# Designing a minibinder against an endonuclease/exonuclease/phosphatase family protein

The target was an endonuclease/exonuclease/phosphatase family protein from the Solemya velum gill symbiont.

Target sequence: THNILQWNCRGFRANYEELGLLVQKYNPKVICLQETFLPLNSSFTLKNYTAYHDTSTSIFIHNTVHHTPISLNTPLSVTAVRVTLHKVITICSVYLPPKQQLQLSDLDTLVSQLPSPQLLLGDFNGANQLWGSASNNSRGDLIENFITNNNLCLFNDKSPTFLHSGHGTFSLIDFSISDPSLFLDFEWSVEDATFLSF

Starting binder: MKLKEVEELAVIIKLKNDDGSKTEGRKYADLDNGNVSSEDIKEVVKELRKIYDSMSEEEKKRVSILLYIETVEKEQ

All structures and binding outcomes here were computed predictions, not measurements.

## Candidate 1: R49L

In the binder's first helix, Arg49 formed a salt bridge with target Asp185, lay against Leu184 and hydrogen-bonded to its backbone. Carrying R49L, the binder was predicted to be far weaker than the starting baseline. No reliable bound arrangement emerged, plausibly because leucine could supply neither polar interaction.

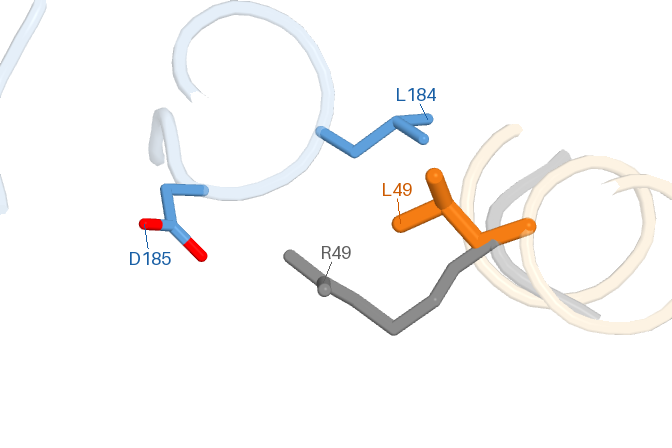
R49L laid onto the earlier design's pose, with the old side chain gray, the new one orange, and target Leu184 and Asp185 blue. Only one of the repeated predictions is pictured each time, with dashes for its possible hydrogen bonds; the description keeps to bonds found in a majority of the models.

## Candidate 2: V45M

Val45, on the same helix, only grazed target Phe183, Leu184, Phe186 and Trp188. V45M boosted predicted affinity and entered the baseline. Met45 settled against Phe183 and Leu184, suggesting that a longer side chain reached this hydrophobic patch better. Binder Ile41 also gained contact with target Phe155.

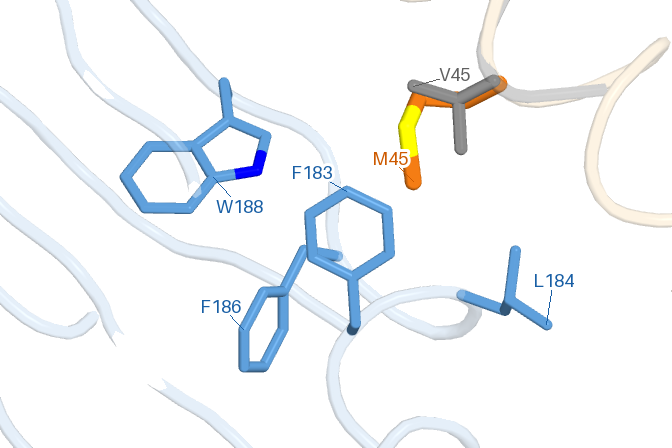
V45M with target Phe183, Leu184, Phe186 and Trp188.

## Candidate 3: K14R+S38D

Lys14, in the binder's first strand, paired with target Glu144, while first-helix Ser38 hydrogen-bonded to the backbone of target Val190. The substitutions were roughly neutral for predicted affinity and were not kept. Arg14 preserved the salt bridge and added a hydrogen bond to target Thr148, but Asp38 lost the serine's bond, so the effects may have cancelled.

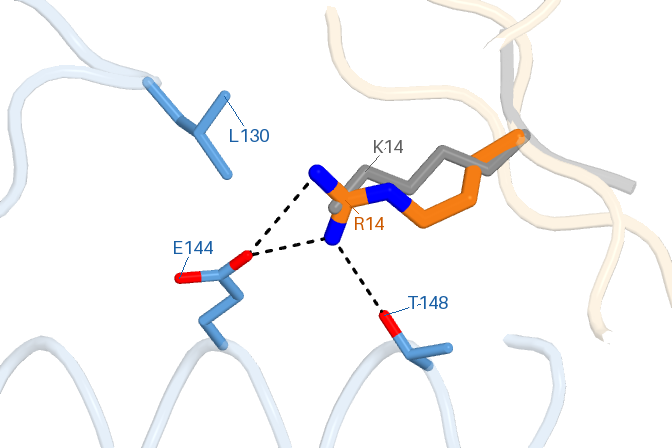
K14R with target Leu130, Glu144 and Thr148.

## Candidate 4: K16N+I65Y

First-strand Lys16 hydrogen-bonded to the backbone of target Asn149. Ile65, in the binder's third strand, touched target Cys153 and Phe183 and paired backbones with Leu154. This variant was predicted to bind far worse than the baseline.

Asn16 bonded to target Thr148 and Asn151 instead. Tyr65 kept the old contacts and added target Leu184, but binder Tyr52 lost target Pro180. The ring may have crowded that patch, though neither substitution was tested alone.

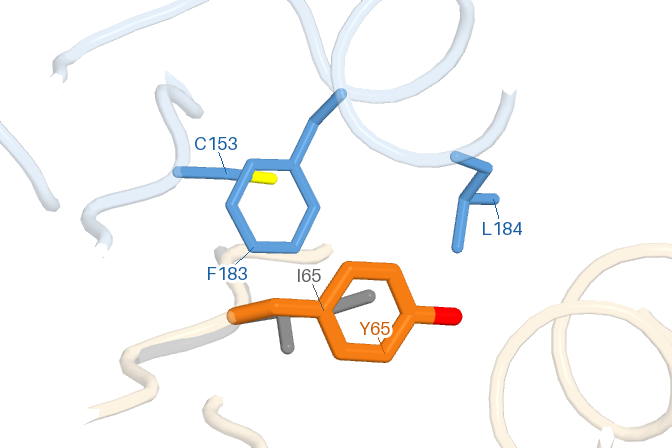
I65Y with target Cys153, Phe183 and Leu184.

## Candidate 5: R49T+Y68P

Binder Arg49 held target Leu184 and Asp185, and third-strand Tyr68 rested on target Leu130, Trp131, Gly132 and Asn156. With both substitutions, the binder was expected to be much weaker than the baseline. It could not be placed on the target with confidence. Threonine removed the charge, and proline removed the aromatic ring and probably distorted the strand; either might have been enough.

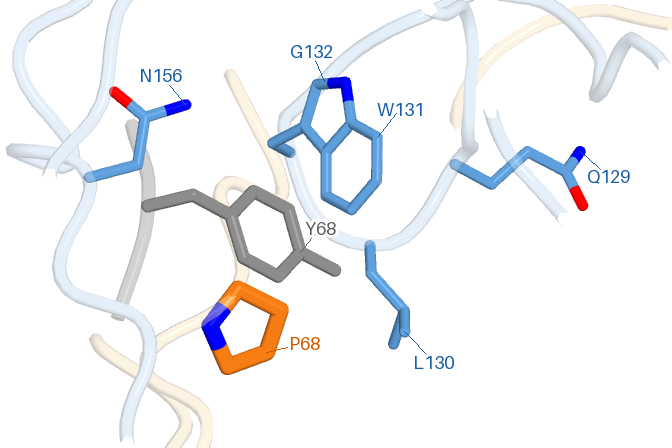
Y68P with target Gln129, Leu130, Trp131, Gly132 and Asn156.

## Candidate 6: I65V+Y68R

Binder Ile65 sat against target Cys153 and Phe183, while Tyr68 covered the target's loop around Trp131 and touched Asn156. The pair severely compromised modelled affinity. Val65 retained the isoleucine's partners. Arg68 still touched target Leu130 and Trp131 and bonded to the loop's backbone, but gave up Gly132 and Asn156. Losing the flat ring was a plausible cause, although the smaller valine could have contributed.

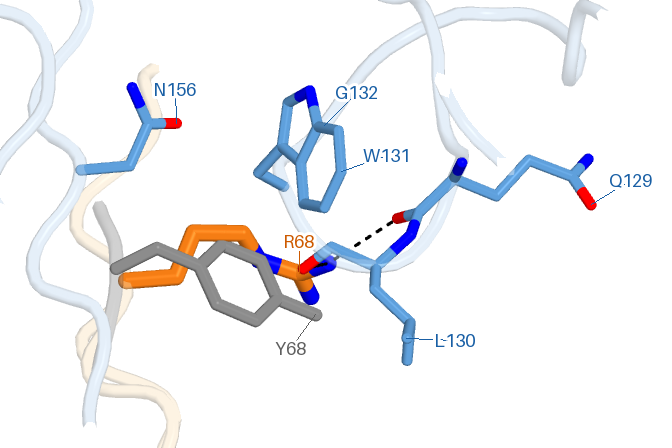
Y68R with target Gln129, Leu130, Trp131, Gly132 and Asn156.

## Candidate 7: S38H+L67V

Binder Ser38 bonded to target Val190. Third-strand Leu67 paired backbones with target Leu154 and Asn156 and touched Phe155 and Phe183. The substitutions were about neutral for computed affinity, and the baseline stayed. His38 leaned on target Ser189, and Val67 kept all the leucine's contacts, probably because valine is also hydrophobic and suits a strand.

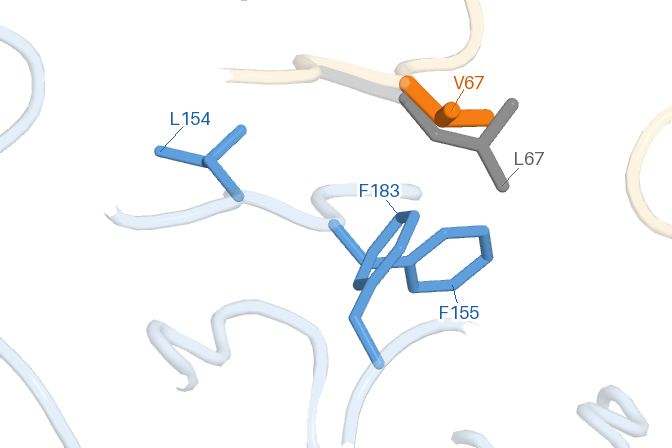
L67V with target Leu154, Phe155 and Phe183.

## Candidate 8: K14R+L66F

Binder Lys14 paired with target Glu144, and third-strand Leu66 touched target Leu154. The variant was predicted to bind better, and both substitutions joined the baseline.

Phe66 lay against target Leu130, Trp131 and Ile147, while Arg14 kept the salt bridge and bonded to target Thr148. Since K14R had been part of a neutral pair, the ring's fit to this hydrophobic patch seemed the likelier cause, but L66F was not tested alone.

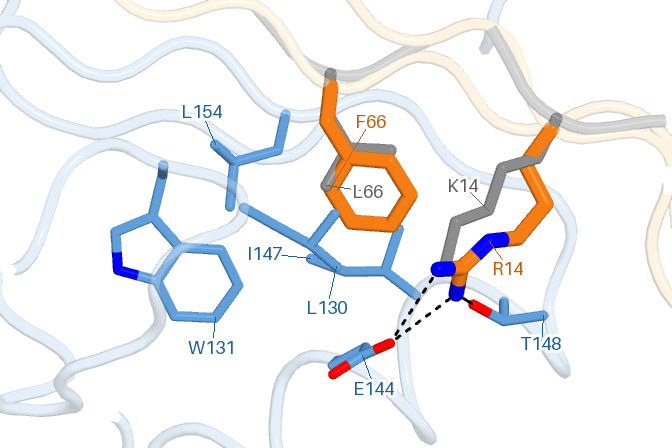
L66F and K14R with target Leu130, Trp131, Glu144, Ile147, Thr148 and Leu154.

## Candidate 9: K42R

Lys42, in the binder's first helix, just brushed target Trp188. Carrying K42R, the binder was predicted to be little different from the baseline, which stood. Arg42 only skimmed target Glu187, so the position seemed too peripheral for this conservative swap to matter.

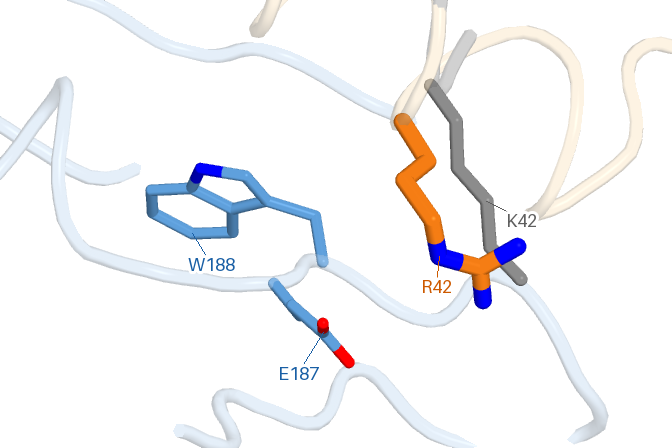
K42R with target Glu187 and Trp188.

## Candidate 10: I41W+M45F

On that helix, Ile41 touched target Trp188, and Met45 touched target Phe183, Leu184 and Trp188. The substitutions left predicted affinity about unchanged and were not adopted. Trp41 added target Ser189, while Phe45 lost Leu184. This surface apparently had room for rings but gained little from the extra bulk.

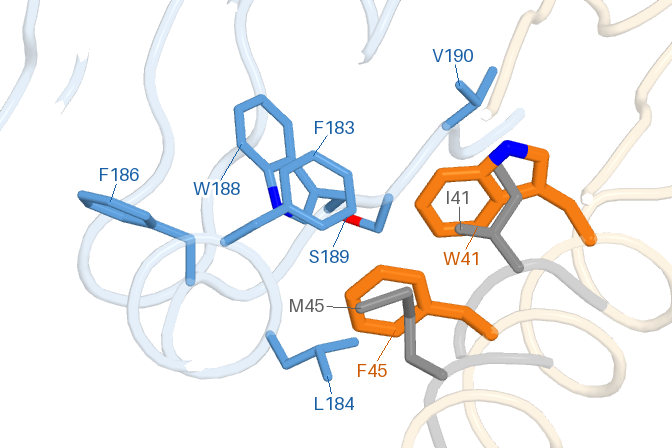
M45F and I41W with target Phe183, Leu184, Phe186, Trp188, Ser189 and Val190.

## Candidate 11: S38K+S64Y

Binder Ser38 now made only glancing contact with target Val190, while third-strand Ser64 hydrogen-bonded to the backbones of target Ile147 and Leu152. The variant was modelled as binding worse than the baseline. Lys38 touched target Ser189, and Tyr64 rested on target Thr148 without the serine's bonds. Tyrosine was probably too long to make them, though S38K could have shared the blame.

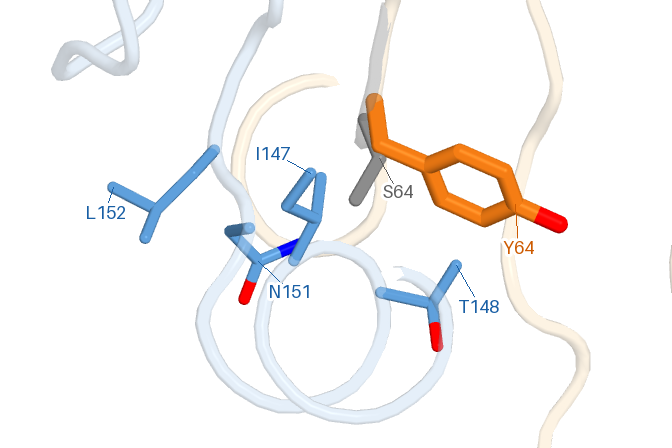
S64Y with target Ile147, Thr148, Asn151 and Leu152.

## Candidate 12: S37T+S64N

Ser37, in a binder loop, had no consistent target partner, and Ser64 bonded to the backbones of target Ile147 and Leu152. With S37T+S64N, the binder was predicted to be stronger and became the baseline.

Thr37 likewise found no lasting contact. Asn64 kept the bonds and also nestled against Ile147, while binder Lys60 and Val63 replaced Lys61 in bonding to target Asn151. A compact amide may have fitted this polar site more snugly, but an indirect effect of Thr37 could not be excluded.

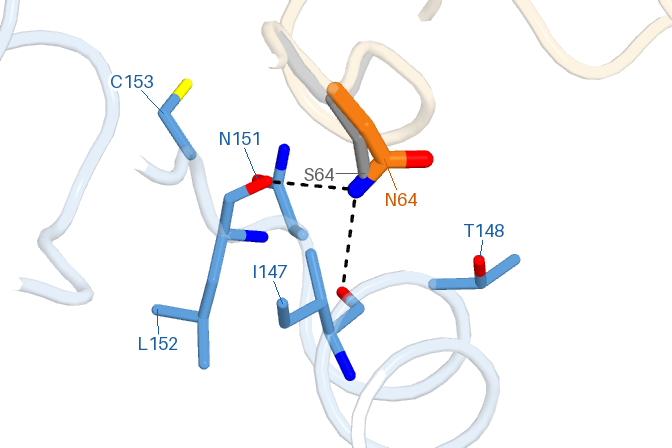
S64N with target Ile147, Thr148, Asn151, Leu152 and Cys153.

## Candidate 13: K42R+I69P

Binder Lys42 had no regular contact in this baseline. Third-strand Ile69 touched target Phe155 and Asp157 and paired backbones with Asn156 and Lys158. The substitutions compromised predicted affinity. Arg42 formed a salt bridge with target Glu187, but Pro69 lost the backbone pairing and scarcely reached Asn156 and Asp157. That loss probably outweighed the new bridge.

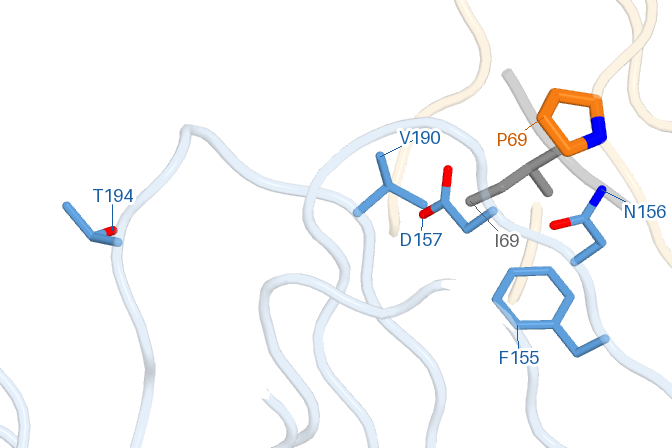
I69P with target Phe155, Asn156, Asp157, Val190 and Thr194.

## Candidate 14: S38D+I69P

Binder Ser38 grazed target Val190, and Ile69 lay along the target from Phe155 to Lys158. The pair reduced computed affinity relative to the baseline. Asp38 hydrogen-bonded to target Ser189, Val190 and Glu191, but brought its negative charge close to that glutamate. Pro69 again lacked the backbone bonds. Either repulsion or lost pairing could have been responsible.

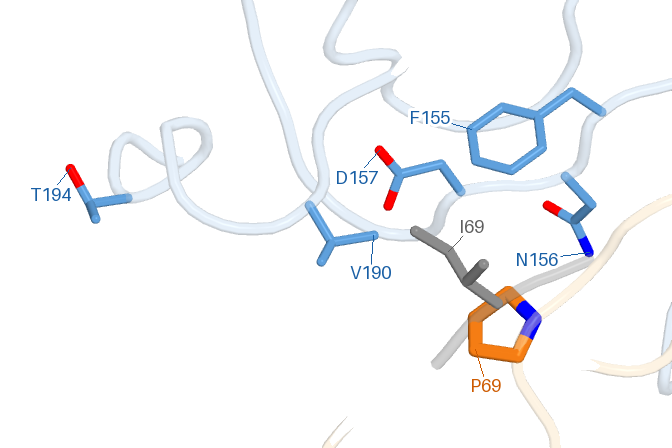
I69P beside target Phe155, Asn156, Asp157, Val190 and Thr194.

## Candidate 15: I69P

Here only binder Ile69, the backbone partner of target Asn156 and Lys158, was replaced. The I69P variant was predicted to bind worse than the baseline. Pro69 merely rested on Lys158, and binder Lys4 lost its hold on target Thr161 and Glu191. Proline alone was thus enough to do harm, probably because it lacks the backbone NH used in strand pairing.

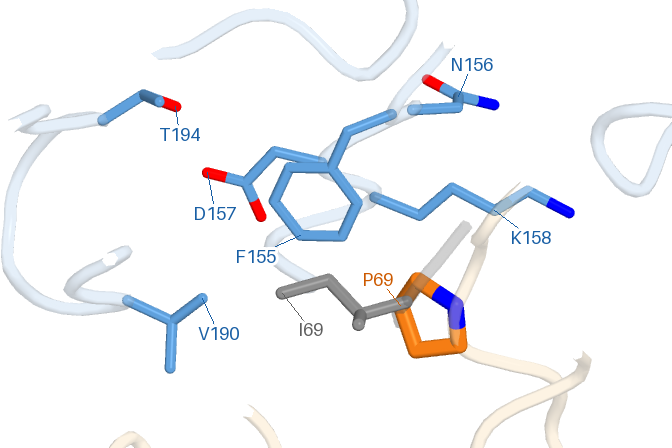
I69P with target Phe155, Asn156, Asp157, Lys158, Val190 and Thr194.

## The final design and what the target wants

The best design was candidate 12, carrying K14R+S37T+V45M+S64N+L66F. It was predicted to bind far better than the starting binder, with a confidently modelled interface.

Final binder: MKLKEVEELAVIIRLKNDDGSKTEGRKYADLDNGNVTSEDIKEVMKELRKIYDSMSEEEKKRVNIFLYIETVEKEQ

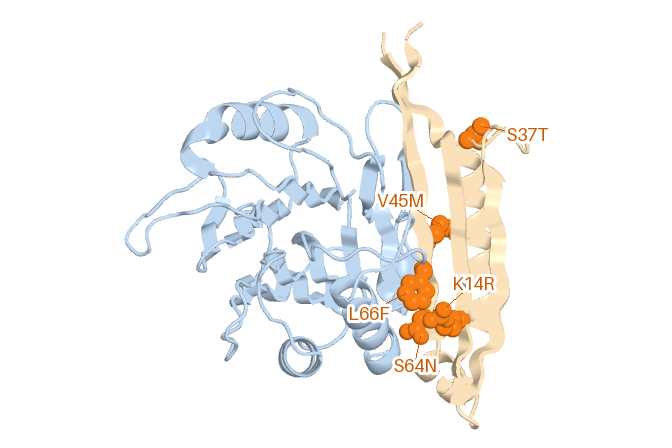
The final complex, with the target pale blue, the binder pale orange and side chains that differ from the start as orange spheres.

The predictions favored a binder strand whose positions 65, 67 and 69 paired backbones with target Leu154, Asn156 and Lys158. Aliphatic side chains suited those positions, facing target Cys153, Phe155 and Phe183. Between them, aromatic residues at 66 and 68 covered target Leu130 and Trp131, and a compact hydrogen-bonding residue at 64 met the backbones of target Ile147 and Leu152.

On the binder's first helix, the predictions favored a hydrophobic residue larger than valine at 45, and arginine at 49 for target Leu184 and Asp185. A positive residue at binder position 14 complemented target Glu144.

The clearest things to avoid were leucine at 49 and proline at 69. Threonine at 49, tyrosine at 64 or 65, and proline or arginine at 68 also looked unfavorable, though each was tried only alongside another substitution.